# Side-chain changes in a minibinder against a Roadblock/LAMTOR2 domain

The starting design was a 65-residue minibinder, modelled with a short strand along a target strand and two helices across the target's sheet. The target was a Roadblock/LAMTOR2 domain-containing protein from Chloroflexota. All structures and binding effects here were computed, not measured.

Target sequence: MDSKQVLTRTKAGRRFMGFMRALNRGSEQDVRGLVENDITDDALNAHSAEVWEAQLQYIRAMSGGLRVVNVIAEDEYRVVVLMQAHDNERLHVIDMAVEEDFPHRVAQFIQRLA

Starting binder sequence: DPFFVIFFGAFRFDPKFARKVLRTIAEMLRSKDRRTRRIGLFLLRVLLEDYRRYRRSRRRRRRRR

Here is the predicted structure of the unmutated complex.
Amino acid sequence: MDSKQVLTRTKAGRRFMGFMRALNRGSEQDVRGLVENDITDDALNAHSAEVWEAQLQYIRAMSGGLRVVNVIAEDEYRVVVLMQAHDNERLHVIDMAVEEDFPHRVAQFIQRLA
Amino acid sequence: DPFFVIFFGAFRFDPKFARKVLRTIAEMLRSKDRRTRRIGLFLLRVLLEDYRRYRRSRRRRRRRR
């Protein structure tokens, strides 16, 4: 089963794919759009929009973009995905949780270098 | 060294979700491919650190009154 097909089955998976596509495009407008539309208010209260933008831009810049290698675990509101950086082939593990209520915005985003 | 971004609290350890992660780790550790086994070991370290963090937060809650 293709990893992208697995990620279309749950709310977390679908949000993850959309989130990562926008991050991989990486323009200031794309990243700002993610922060304005796709992150929960609670997460934005914990860290300002400017901090979120800077962190996401840093991930994009350090990786050159991330592609899905394997889905480690998948649940309706949480995914753990193994990703590979385009520029240096380094592996990243992303653990993303989304809110249970529509529109299932990102409530937690943890990125680790493998 | 791990780099991570945490939004809205610490990583939450959930036993049911952790079992899914552990199942995948076990499959990777049995792989004939060395790179896959190394990734499995990395994920196991992450899971154990998450479990230790979870235990520490439970100890803090038990100490608060």

Binder Phe17 nestled against target Ala73, Glu74, Asp75, Arg78, Val79 and Val80. Binder Ile39, Phe42 and Leu43 covered a hydrophobic patch including target Ile72, Leu82, Leu91 and Val93. Each trial altered the baseline, the best design so far. Below, residues belong to the binder unless marked as the target's.

Trial 1. The substitutions were p.Pro2Ser, p.Phe3Arg and p.Phe8Leu. Pro2 had grazed target Leu113, Phe3 had rested on target Tyr58, and Phe8 had brushed target Ala107 and Gln108. With these changes, the modelled complex seemed more tightly bound, and all three were kept. Leu8 settled against target His47, Trp52 and Gln55 and formed a backbone hydrogen bond with target Phe109. Better seating of the strand may have helped, though no substitution was isolated.

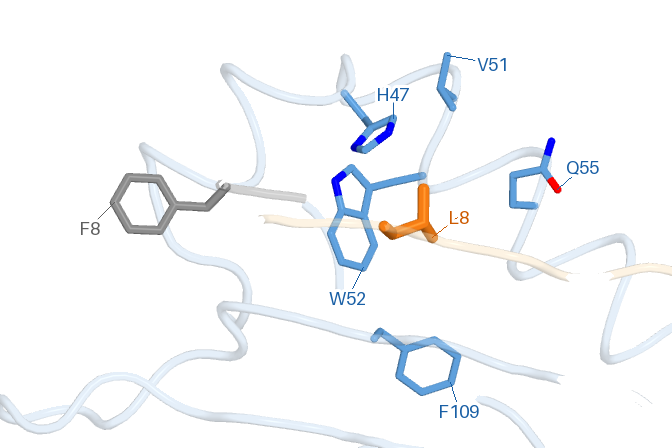
The p.Phe8Leu site near target His47, Trp52, Gln55 and Phe109, with the old binder laid onto the new pose (old side chain gray, new orange, target residues blue). Throughout, dashed lines are the polar contacts of just the one model drawn; the text counts only contacts that most of the models share.

Trial 2. Next came p.Phe13Asp and p.Arg35Lys. Phe13 had skimmed target Arg78, while Arg35 had touched target Leu91 and hydrogen-bonded to the backbone of target Glu89. Here the pair sharply lowered predicted binding. Neither new residue held a steady contact, the binder shifted, and Ile6 lost its backbone bond to target Gln111. Either change could have unsettled the pose.

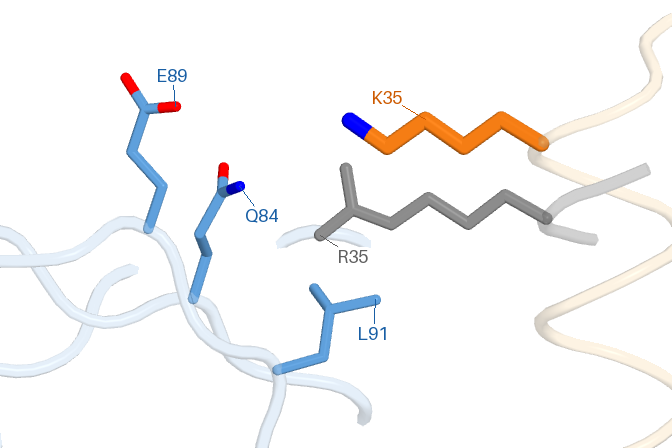
The p.Arg35Lys site with target Gln84, Glu89 and Leu91.

Trial 3. This combined p.Leu8Phe, p.Ile39Leu and p.Phe42His. Leu8 had sat against target His47, Trp52 and Gln55, Ile39 against target Leu82 and Leu91, and Phe42 against target Val93, Arg112 and Ala114. After these substitutions, the binder showed a large loss in predicted affinity. Phe8 kept leucine's contacts, but Leu39 retained only target Leu91, and His42 only target Ala114. Thinner hydrophobic cover from the second helix was a plausible cause.

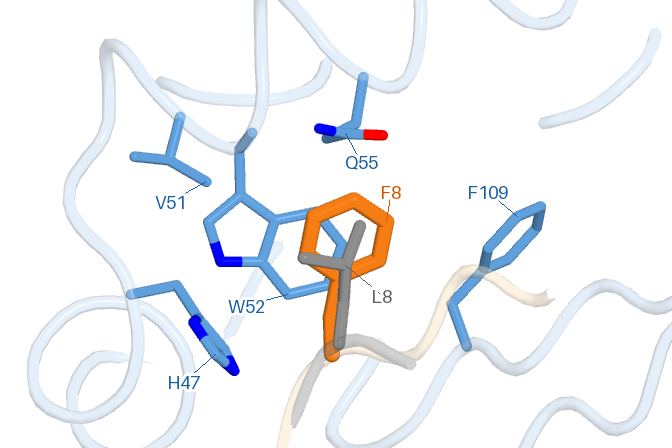
The p.Leu8Phe site with target His47, Trp52, Gln55 and Phe109.

Trial 4. The substitutions were p.Ile6Trp and p.Met28Glu. Ile6 had leaned on target Gln55 and Ile59, and Met28 had just reached target Ile72. What this variant did to computed binding was reduce it greatly. Trp6 met target Gln55, Tyr58 and Gln111, while Arg35 lost its contacts. The bulky ring or a charge beside hydrophobic target Ile72 may have been costly.

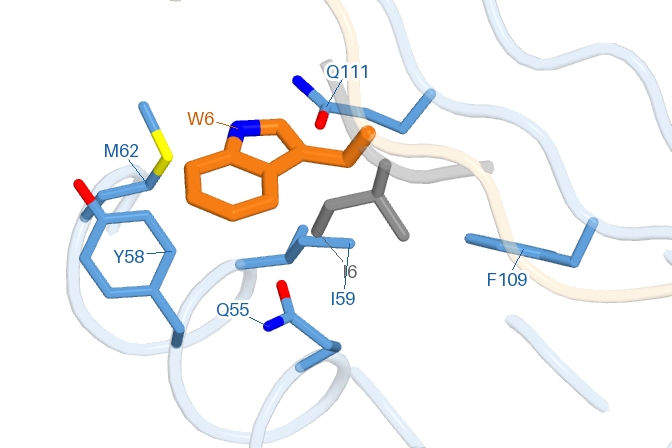
The p.Ile6Trp site with target Gln55, Tyr58, Ile59 and Gln111.

Trial 5. This joined p.Phe17Met, p.Arg35Val and p.Ile39Trp. Phe17 had filled its site around target Ala73 and Val80, Arg35 had touched target Glu89 and Leu91, and Ile39 had covered target Leu82 and Leu91. For this set, binding was expected to fall steeply. Trp39 added target Val69, but Met17 lost target Val79, Val35 made no lasting contact, and Lys20 lost its salt bridge to target Asp75. Those losses perhaps outweighed the new packing.

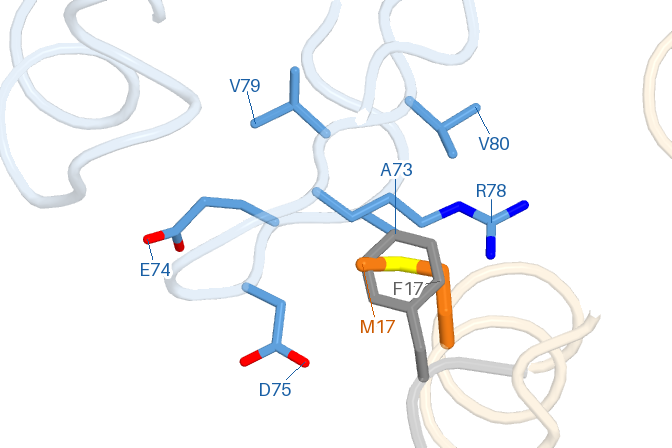
The p.Phe17Met site with target Ala73, Asp75, Arg78, Val79 and Val80.

Trial 6. The lone substitution p.Phe4Ile replaced a ring that, in this baseline, lay on target Tyr58. With it, the modelled complex seemed about as tightly bound, and the baseline stood. Ile4 lay against target Arg112 instead, apparently an even trade.

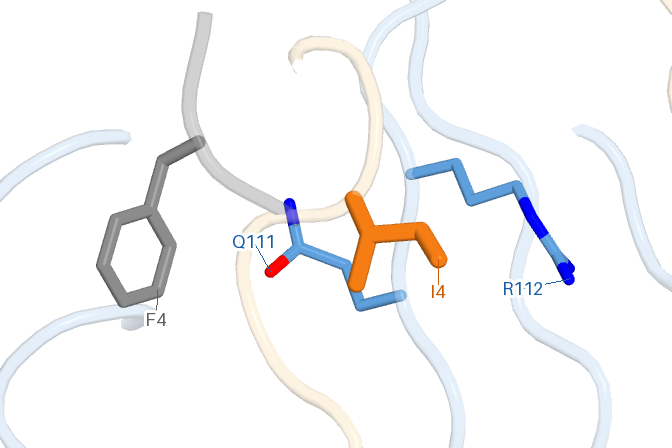
The p.Phe4Ile site with target Gln111 and Arg112, the old binder laid onto the new pose.

Trial 7. Next were p.Arg3Met, p.Gly9Ser and p.Arg12Tyr. Arg3 had grazed target Leu113, while the backbone had hydrogen-bonded to target His47 at Gly9 and to target Arg78 and Gln108 at Arg12. Here the changes lowered predicted binding. Those loop bonds disappeared, as did the bond from Ile6 to target Gln111, and Tyr12 simply rested on target Gln108. The loop may have needed glycine's flexibility, though that was not tested separately.

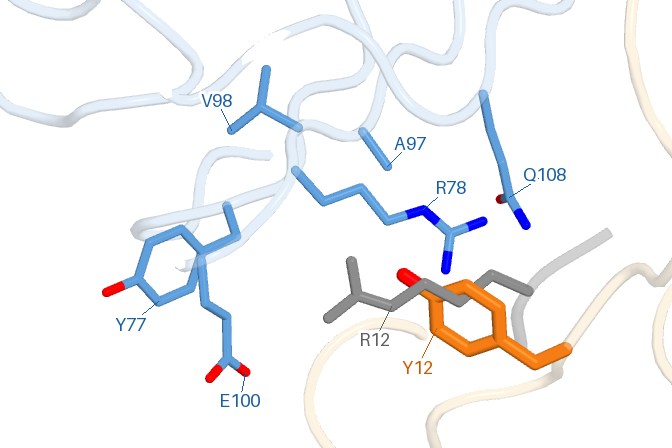
The p.Arg12Tyr site with target Tyr77, Arg78 and Gln108.

Trial 8. The single substitution p.Leu43Trp enlarged a residue that had sat on target Ile72 and Val93. After it, the binder showed a large loss in computed affinity. Trp43 kept both partners and added target Val80, while Arg35 lost its bond to target Glu89. The indole was probably too large for the helix to sit comfortably.

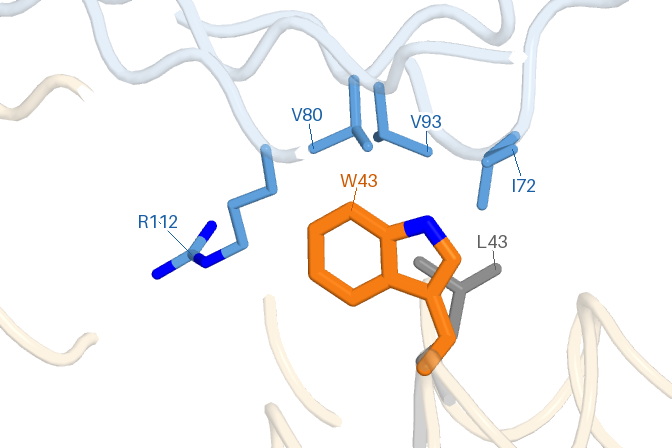
The p.Leu43Trp site with target Ile72, Val80 and Val93.

Trial 9. The substitution p.Ile6Ala shortened a side chain that had touched target Gln55 and Ile59. What it did to predicted binding was improve it, and the variant became the baseline. Ala6 gave up that packing but kept its backbone bond to target Gln111. Arg3 gained a backbone bond with target Leu113, and Phe4 met target Ile110 and Arg112. A small side chain probably let the strands pair further along their length.

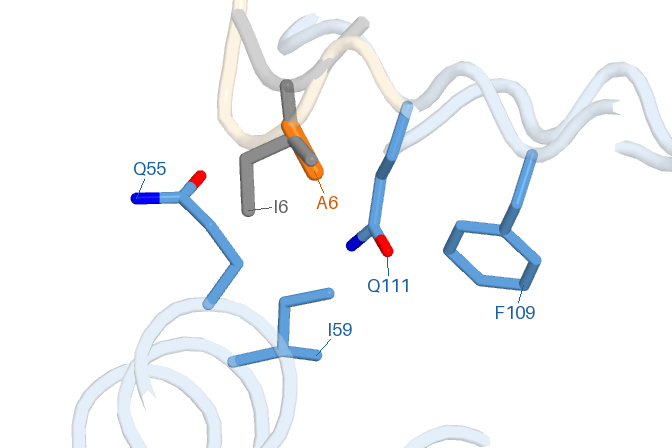
The p.Ile6Ala site with target Gln55, Ile59 and Gln111.

Trial 10. This paired p.Arg3Lys with p.Leu43Phe. Arg3 had bonded to the backbone of target Leu113 and lain near the like-charged target Arg90, while Leu43 had covered target Ile72 and Val93. For this pair, binding was expected to fall sharply. Lys3 preserved the backbone bond, and Phe43 added target Leu82. Together with trial 8, this suggested that position 43 disfavored aromatic bulk, although the lysine could have contributed.

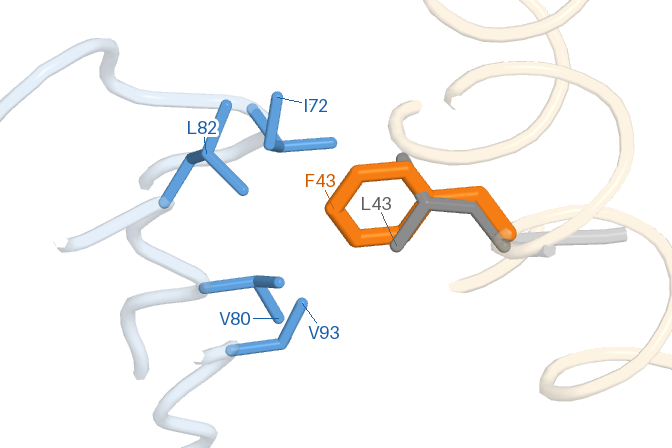
The p.Leu43Phe site with target Ile72, Leu82 and Val93.

Trial 11. The substitutions were p.Ala6Ile and p.Arg53Tyr. Ala6 had paired with the backbone of target Gln111, and Arg53 had sat near the like-charged target Arg112. With both, the modelled complex seemed more loosely bound. Ile6 touched target Ile110, Tyr53 found no stable partner, and Arg3 lost its bond to target Leu113. This mirrored trial 9, pointing again toward size at position 6.

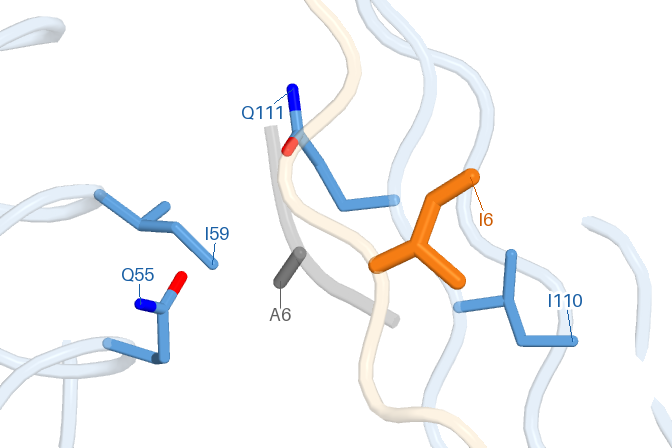
The p.Ala6Ile site with target Gln55, Ile59, Ile110 and Gln111.

Trial 12. This combined p.Phe4Ile and p.Val21Arg. Phe4 had rested on target Ile110 and Arg112, while Val21 had only skimmed target Ile72, Ala73 and Val80. Here the pair raised predicted binding, and both were carried forward. Ile4 kept target Arg112, and Arg21 lay against target Ala73 and Val80, presumably using its long aliphatic stem. Val46 also reached target Val93, and Glu49 formed a salt bridge with target Arg112. Trial 6 hinted that Arg21 mattered more, but it used an earlier baseline.

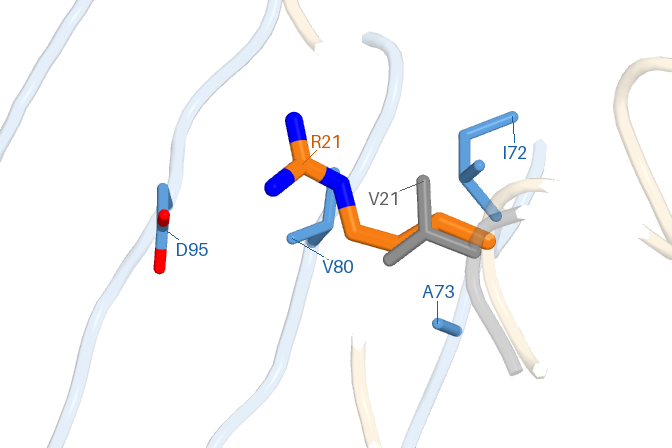
The p.Val21Arg site with target Ile72, Ala73, Val80 and Asp95.

Trial 13. Next came p.Val5Met, p.Arg12Glu and p.Thr24Leu. Val5 had touched target Tyr58, Gln111 and Leu113, Arg12 had made its loop bonds, and Thr24 had hydrogen-bonded to the backbone of target Ile72. After these changes, the binder showed a loss in predicted affinity. Met5 added target Met62 and His92, and Glu12 kept the loop bonds, but Leu24 lost threonine's hydrogen bond. That loss or the charge reversal at position 12 may have been responsible.

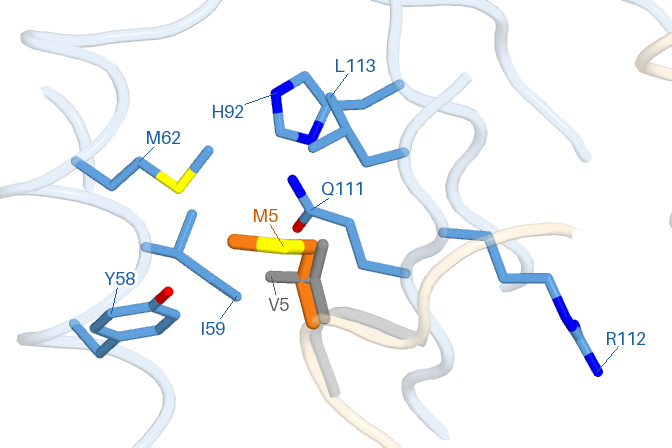
The p.Val5Met site with target Tyr58, Met62, His92, Gln111 and Leu113.

Trial 14. This paired p.Ile4Tyr with p.Arg21Lys. Ile4 had touched target Arg112, and Arg21 had lain on target Ala73 and Val80. What the variant did to computed binding was reduce it. Tyr4 hydrogen-bonded to target Arg112, whose salt bridge with Glu49 vanished. Lys21 kept arginine's packing but sat near the positive target Arg78. Poorer charge pairing was a possible explanation.

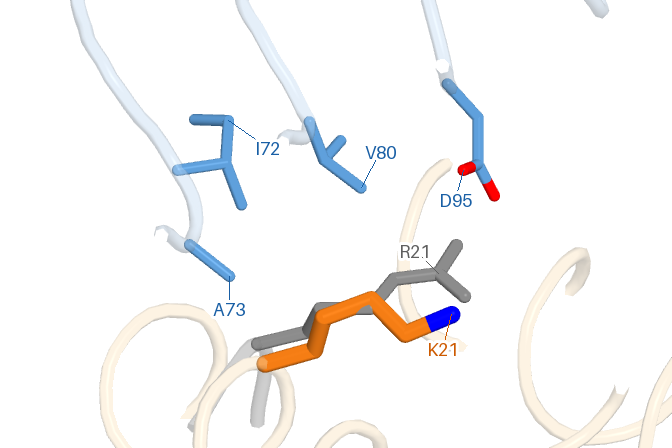
The p.Arg21Lys site with target Ala73, Val80 and Asp95.

Trial 15. The substitutions were p.Ala10Pro and p.Phe13Lys. Ala10 had brushed target Ala107 and Gln108, and Phe13 had grazed target Arg78. For this pair, binding was expected to fall a long way. Pro10 made only glancing contacts, Lys13 made none that lasted, and Arg12 lost its backbone bond to target Gln108. These small contact changes did not fully explain the drop, so loop shape may have mattered.

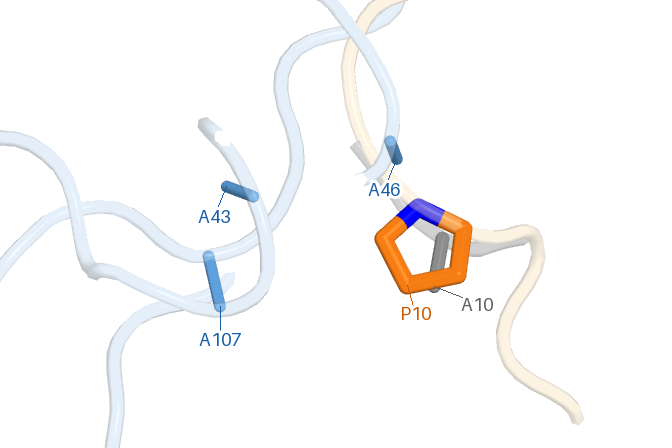
The p.Ala10Pro site with target Ala43, Ala46 and Ala107.

Trial 16. This joined p.Ile4Phe, p.Ile39Leu and p.Phe42Leu. Ile4 had touched target Arg112, Ile39 had covered target Leu82 and Leu91, and Phe42 had spanned target Val93, Arg112, Leu113 and Ala114. With these changes, the modelled complex seemed far more loosely bound. Phe4 added target Ile110 and Leu39 kept both partners, but Leu42 reached only target Ala114, and the Glu49 salt bridge broke. Losing the Phe42 ring was a likely cause, though p.Ile39Leu accompanied it both here and in trial 3.

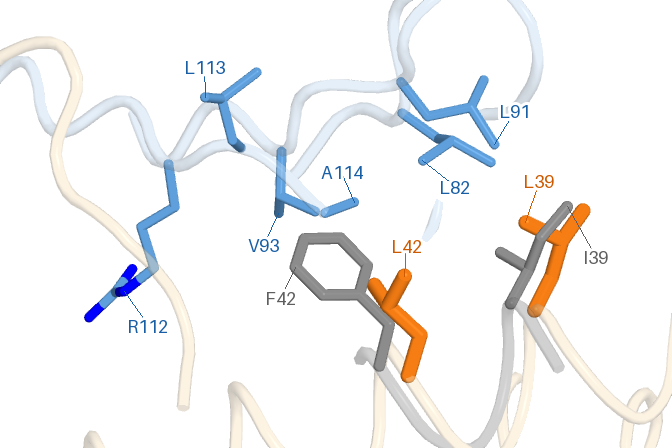
The p.Phe42Leu and p.Ile39Leu sites with target Leu82, Leu91, Val93, Arg112 and Ala114.

The best design came from trial 12 and carried p.Pro2Ser, p.Phe3Arg, p.Phe4Ile, p.Ile6Ala, p.Phe8Leu and p.Val21Arg. Its predicted binding was far better than that of the starting design, and its interface was modelled with confidence.

Final binder sequence: DSRIVAFLGAFRFDPKFARKRLRTIAEMLRSKDRRTRRIGLFLLRVLLEDYRRYRRSRRRRRRRR

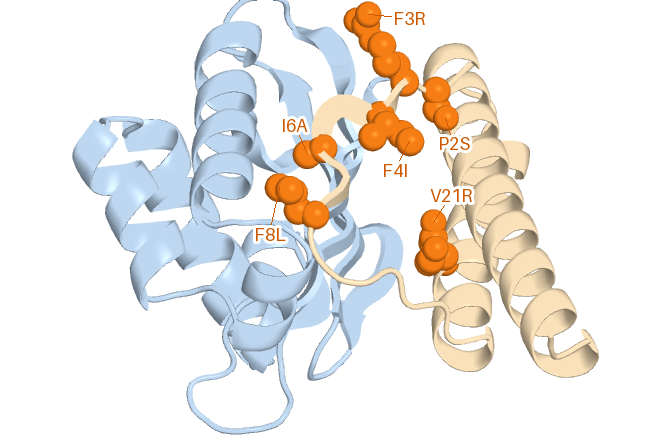
The whole final complex, with the target pale blue, the binder pale orange and side chains that differ from the start as orange spheres.

Against this target, the predictions favored a binder strand paired by its backbone with target Phe109, Gln111 and Leu113, carrying a small alanine at position 6 and a hydrophobic residue such as leucine at 8. They preferred the original loop, with Gly9, Ala10 and Phe13 intact and backbone bonds to target His47, Arg78 and Gln108. On the helices, they favored aromatic rings at 17 and 42, a long arginine at 21, a hydrogen-bonding threonine at 24, medium aliphatic side chains at 39 and 43, and acidic Glu49 and Asp50 beside target Arg112.

Most of these preferences were inferred from grouped substitutions or modelled contacts, so the clearest warnings were against bulk at positions 6 and 43. Variants that put charges at 13 or 28, or proline at 10, also fared poorly. Extra side-chain contact often came with weaker predicted binding, especially when a hydrogen bond or salt bridge was lost along the way.